User: The target is the bacterial ribonuclease VapC: MNILVYAFREDCKDHEQYHTWLIDRLRGDEPVGYNGVIDSNFVRIVTQPKIFQPPSEPETAFTFLRDVRSAPVSTLVQEGPRHWEIFERLCLKAGARANLVPDAYIAALAMENGATLYTADRGFARFPGLRRQHPLEDI
The starting binder is a nanobody: QVQLQESGGGLVQAGGSLRLSCVASGRTLSYSRMVWFRQAPGKERKFVAAILIASIIYAESVKGRFTISRDNAKNTVHLQMNSLKPEDTAVYYCHSHSYSTGKHYWGKGTQVTVSS
Where do they meet?

Reply: All structures and outcomes here are computed, not measured. The site is a mostly helical surface, with a largely hydrophobic patch (His19, Ile23, Leu26, Phe64, Val68) flanked by acidic Glu10 and Asp67. Numbering is sequential along each chain, not by an antibody scheme. Changed residues always belong to the binder, and the partners they touch belong to the target.

User: What does Tyr99 to Ser do? This CDR3 tyrosine rests against Phe64 and Asp67 and hydrogen-bonds to the latter.

Reply: The variant underperforms the start in silico, with no reliable pose. Serine keeps a hydroxyl but probably lacks the reach and ring surface to serve both partners.

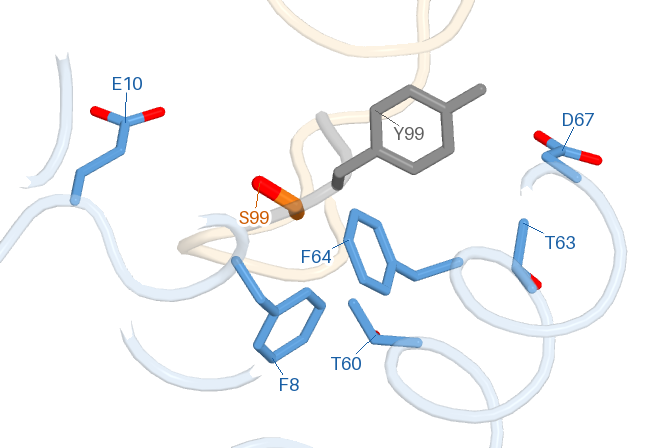
Tyr99 to Ser overlaid on the earlier pose near Phe64 and Asp67, with the old side chain gray, the new orange and target residues blue. Dashes in these pictures mark polar contacts in a single prediction; some don't hold up in repeat predictions, and the text doesn't count them.

User: What about Leu52 to Asn with Ser100 to Leu? Leu52 in CDR2 lies against Asp67, and Ser100 in CDR3 hydrogen-bonds to Glu10's backbone.

Reply: The modelled interface deteriorates, and the binder's placement becomes uncertain. Leucine may suit the charged loop poorly, but either change could be responsible.

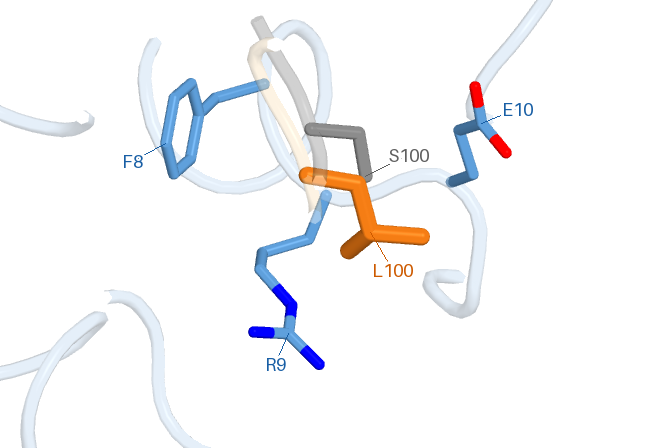
Ser100 to Leu beside Phe8, Arg9 and Glu10.

User: And Arg33 to Ile? This CDR1 arginine touches Thr63 and forms a salt bridge with Asp67, though it sits near positively charged Arg66.

Reply: It underperforms in silico and yields no dependable pose. Isoleucine cannot make the salt bridge, which apparently outweighs any repulsion from Arg66.

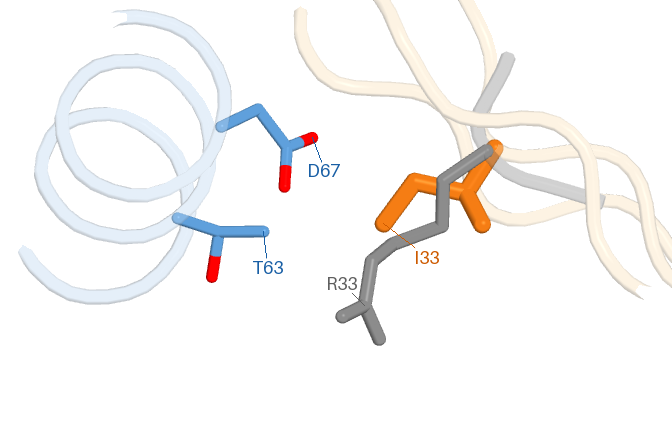
Arg33 to Ile beside Thr63 and Asp67.

User: Suppose Arg33 to Ile comes with Tyr31 to Arg. Tyr31, also in CDR1, contacts Glu10, His15, Glu16 and His19, hydrogen-bonding to Glu16.

Reply: The modelled interface deteriorates, again without a clear pose. An arginine near the glutamates does not rescue Ile33, and its own effect stays unknown.

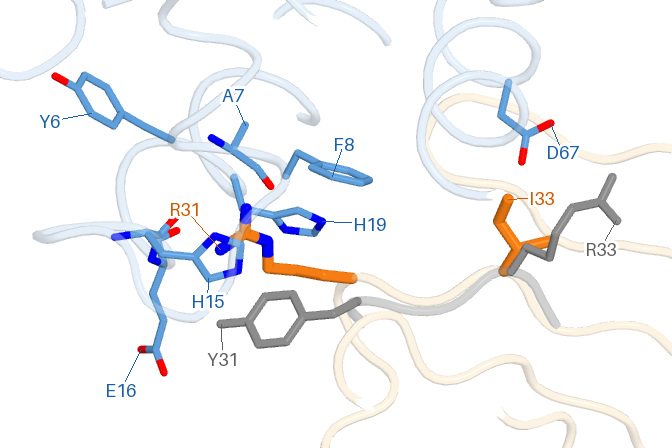
Tyr31 to Arg and Arg33 to Ile overlaid on the earlier pose near His15, Glu16, His19 and Asp67.

User: How about Leu52 to Gly and Ser100 to Asn, at the contacts with Asp67 and Glu10?

Reply: The variant performs about level in silico, so the start remains the best design so far. Gly52 only grazes Asp67, while Asn100 hydrogen-bonds to Glu10. The binder's Ser55 gains contacts with Asp67 and Ser70, but its Arg27 loses a salt bridge to Glu10, Ser30 a bond to His19, and Ile53 its contact with Val68. Gains and losses seem to cancel.

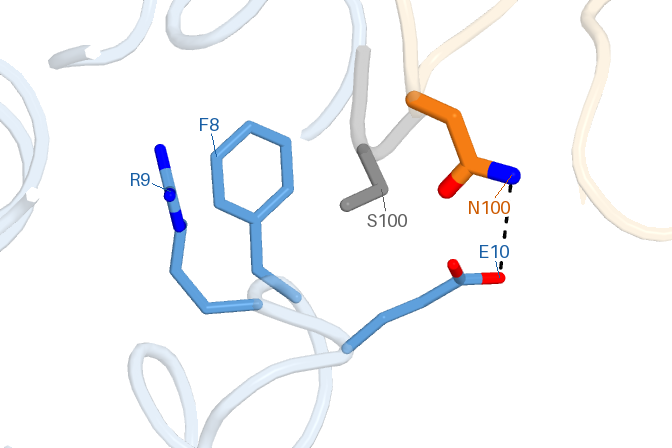
Ser100 to Asn beside Phe8, Arg9 and Glu10.

User: What happens with Ile53 to Tyr? This CDR2 residue sits against His19, Ile23, Phe64, Asp67 and Val68.

Reply: The modelled interface improves, and Tyr53 is carried forward. It keeps those partners, adds Leu22 and Leu26, and hydrogen-bonds to His19, although the binder's Ser30 loses its backbone bond there. The larger ring probably fills the hydrophobic patch better while also offering a polar group.

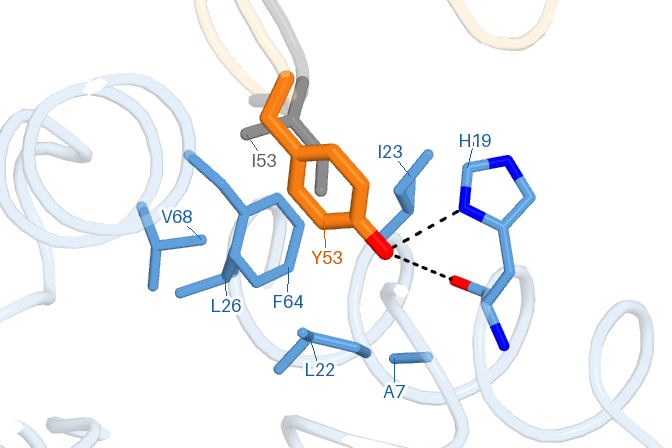
Ile53 to Tyr among His19, Leu22, Ile23, Leu26, Phe64 and Val68.

User: Now take Ser55 to Thr, His97 to Arg, Ser100 to Asp and His104 to Glu together. Ser55 in CDR2 hydrogen-bonds to Ser70. In CDR3, His97 touches Thr63, Ser100 bonds to Glu10, and His104 brushes Glu59.

Reply: This outperforms the best design so far in silico, and all four changes stay. Asp100 forms a salt bridge with Arg9 and hydrogen bonds involving the backbone at Glu10 and Thr60, despite nearby acidic Glu10 and Asp11. Thr55 bonds to Ala71's backbone, Arg97 skims Glu59 and Thr63, and Glu104 has no lasting partner. The binder's Ser30 also regains its backbone bond to His19. The salt bridge plausibly helps, but this variant cannot apportion credit.

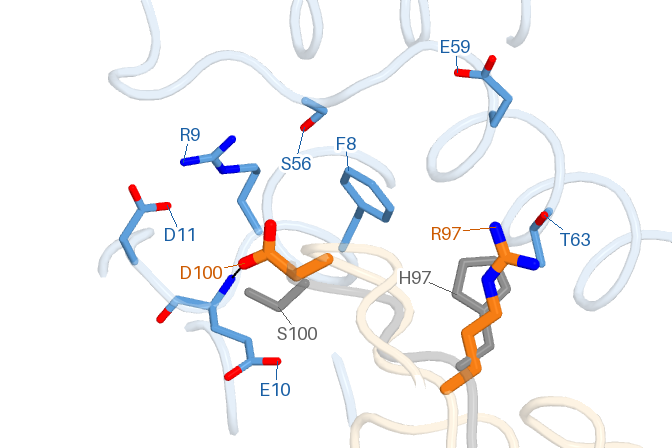
Ser100 to Asp and His97 to Arg near Arg9, Glu10, Asp11, Glu59 and Thr63.

User: What about Ser30 to Thr with Tyr31 to His? In CDR1, Ser30 has that bond to His19, and Tyr31 lies against Glu10, His15 and His19.

Reply: The modelled interface deteriorates sharply, leaving no trustworthy pose. The smaller ring may cover less surface, or branched threonine may crowd the loop; the two effects are not separated.

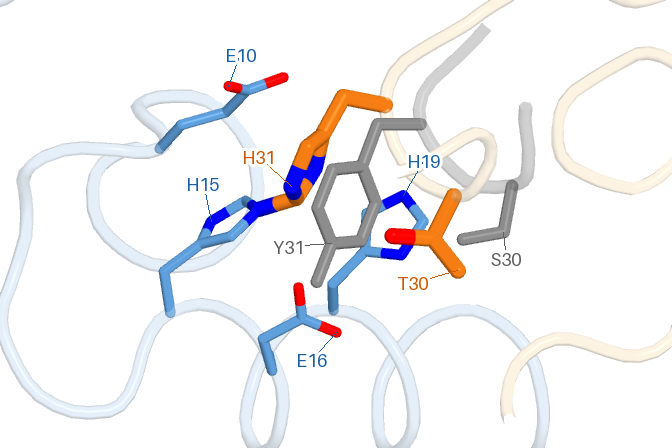
Tyr31 to His and Ser30 to Thr near Glu10, His15, Glu16 and His19.

User: And Ser32 to Gly, at a CDR1 position with no stable target contact?

Reply: It underperforms by a wide margin in silico, with no settled pose. The contacts do not explain why.

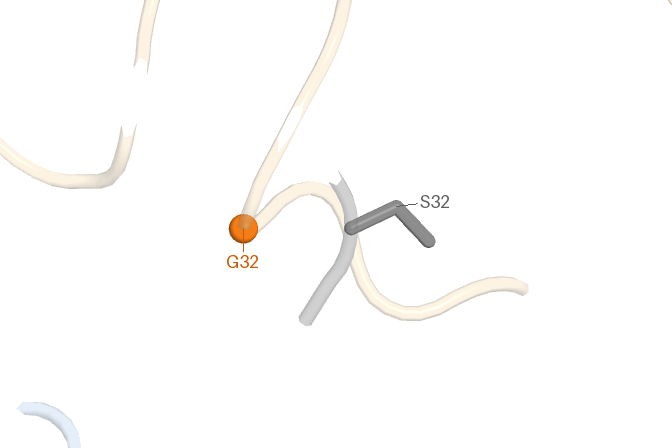
Ser32 to Gly overlaid on the earlier pose, with no target residue close enough to draw.

User: Ile56 in CDR2 also lacks a steady partner. What does Ile56 to Pro do?

Reply: The modelled interface deteriorates greatly, and placement is uncertain. Proline restricts the backbone, but no lost side-chain contact accounts for this.

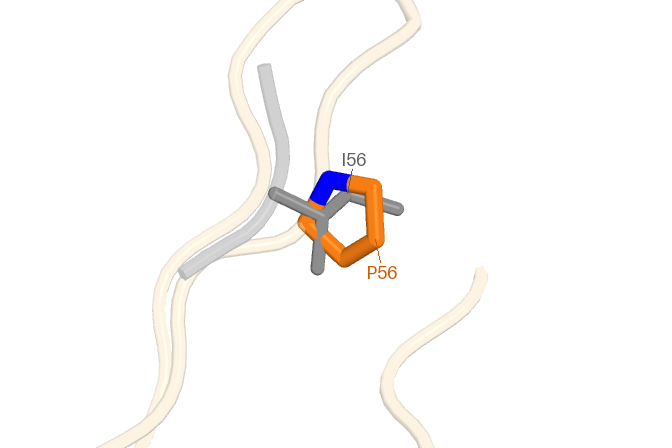
Ile56 to Pro overlaid on the earlier pose, with no target residue close enough to draw.

User: What about Asp100 to Ser, at the residue engaging Arg9, Glu10 and Thr60?

Reply: This reversal heavily underperforms in silico. Serine merely touches Glu10, without the salt bridge or hydrogen bonds, and the binder's Tyr99 loses contact with Thr63. Here the aspartate's contribution is isolated, and its bonds likely outweigh the repulsion from its acidic neighbours.

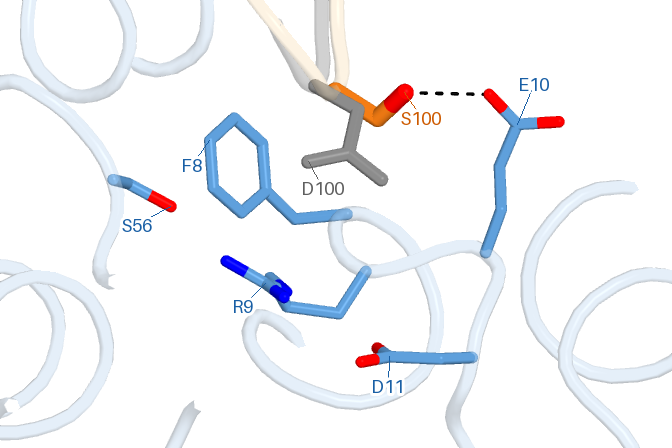
Asp100 to Ser beside Arg9, Glu10 and Asp11.

User: How does Leu52 to Pro fare with Tyr53 to Leu? Leu52 touches Asp67, while Tyr53 covers the hydrophobic patch and bonds to His19.

Reply: The modelled interface deteriorates severely. Pro52 still meets Asp67. Leu53 keeps much of the patch and gains a backbone bond to the target's Arg27, but loses His19 and Leu22. Asp100's bond to Thr60 goes too. This fits a preference for tyrosine at 53, though proline may share the blame.

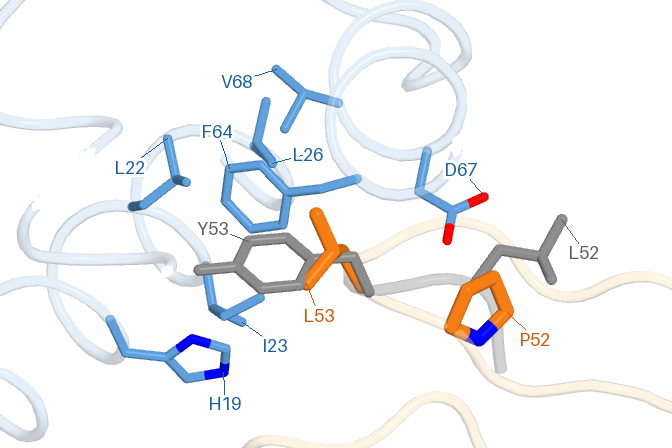
Tyr53 to Leu and Leu52 to Pro near His19, Leu22, Ile23, Phe64 and Asp67.

User: And Arg97 to Ile, where the arginine only skims Glu59 and Thr63?

Reply: In silico it underperforms drastically and has no reliable pose. Such light contacts explain little, though a polar or positive side chain may suit the surroundings of Glu59 better.

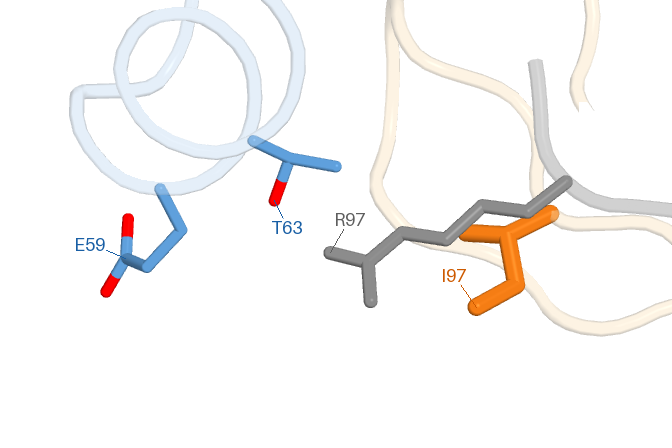
Arg97 to Ile overlaid on the earlier pose near Glu59 and Thr63.

User: What does Ser30 to Glu do, given Ser30's backbone bond to His19?

Reply: The modelled interface deteriorates markedly. Glu30 gains a salt bridge and a backbone bond with the target's Arg27. However, Tyr31 trades Glu10 and His15 for Thr20 and Ile23, and the binder's own Arg27 loses its salt bridge to Glu10. The new charge pair seems to pull CDR1 away from more useful contacts.

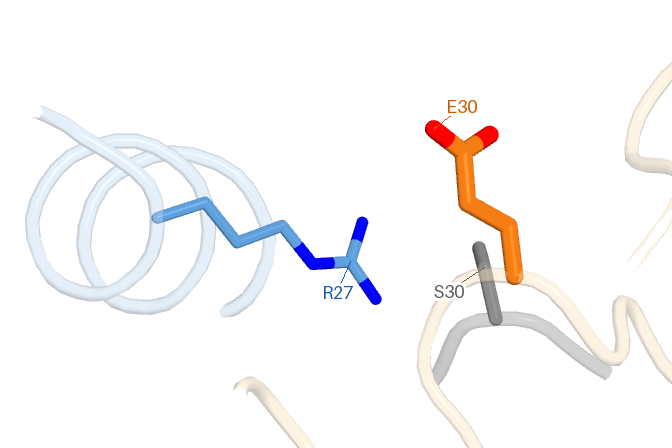
Ser30 to Glu beside the target's Arg27, with the old binder overlaid on the new pose.

User: What about Met34 to Asn, a CDR1 position with no persistent target contact?

Reply: It outperforms the best design so far in silico and is kept. Asn34 has no steady partner either. Nearby, Ser30 now bonds to His19 through its side chain, Arg33 touches Thr63 and Ala54 touches Ala71, while Ala54 and Thr55 each lose a backbone bond. The benefit is presumably indirect, perhaps through loop positioning.

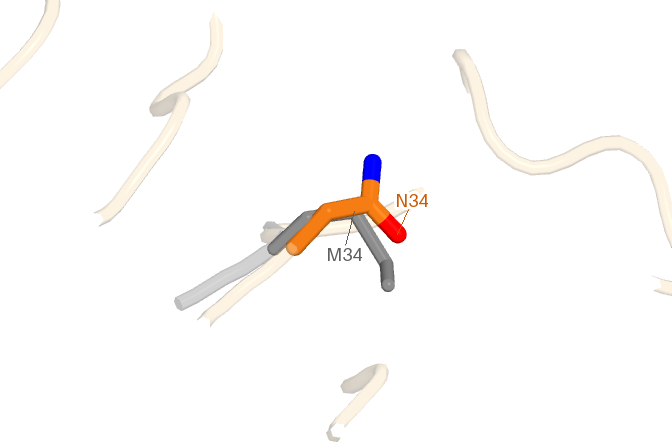
Met34 to Asn, with no target residue close enough to draw.

User: And Ser32 to Gly together with Ile56 to Pro? Neither old residue steadily touches the target.

Reply: The modelled interface improves, and both are retained. Neither new residue gains a partner. Thr55 settles against Ala71, while Arg33 leaves Thr63 and Ala54 leaves Ala71. Each change alone underperformed greatly in silico before Asn34 was present, so their effects seem to depend on each other, on Asn34, or both. The contacts do not reveal how.

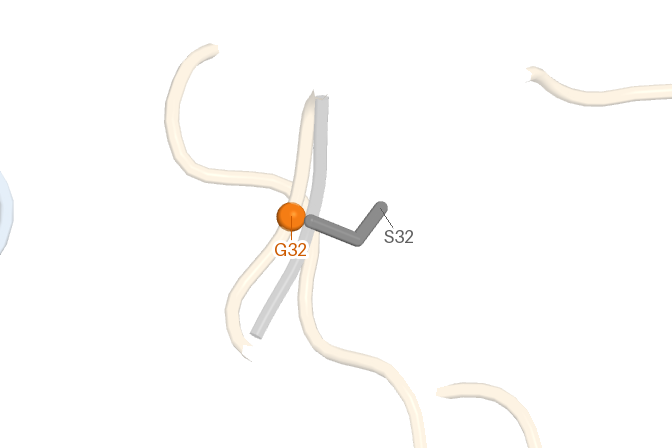
Ser32 to Gly, with no target residue close enough to draw.

User: Which design is best overall?

Reply: The one carrying Gly32, Asn34, Tyr53, Thr55, Pro56, Arg97, Asp100 and Glu104. It far outperforms the start in silico, and its predicted interface is confident.
Its sequence is: QVQLQESGGGLVQAGGSLRLSCVASGRTLSYGRNVWFRQAPGKERKFVAAILYATPIYAESVKGRFTISRDNAKNTVHLQMNSLKPEDTAVYYCHSRSYDTGKEYWGKGTQVTVSS

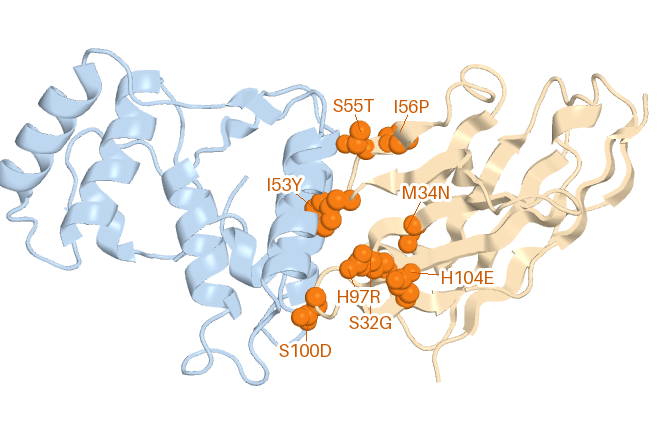
The final complex, with the target pale blue, the binder pale orange and side chains that differ from the start as orange spheres.

User: What does this target want from a binder?

Reply: The predictions favor tyrosine at binder position 53, filling the hydrophobic patch and bonding to His19, and at 99, covering Phe8, Thr63 and Phe64 and bonding to Asp67. They favor complementary charges around these: Asp100 with the target's Arg9, Arg33 with Asp67, and Arg97 with Glu59, a salt bridge in the final model. In CDR1, small Ser30 and aromatic Tyr31 meet His19, while the binder's Arg27 pairs with Glu10.

They disfavor serine at 99, a return to serine at 100, isoleucine in place of Arg33 or Arg97, and glutamate at 30. Changes at non-contacting positions such as 32 and 56 are best judged in combination, since their predicted effect can reverse with context.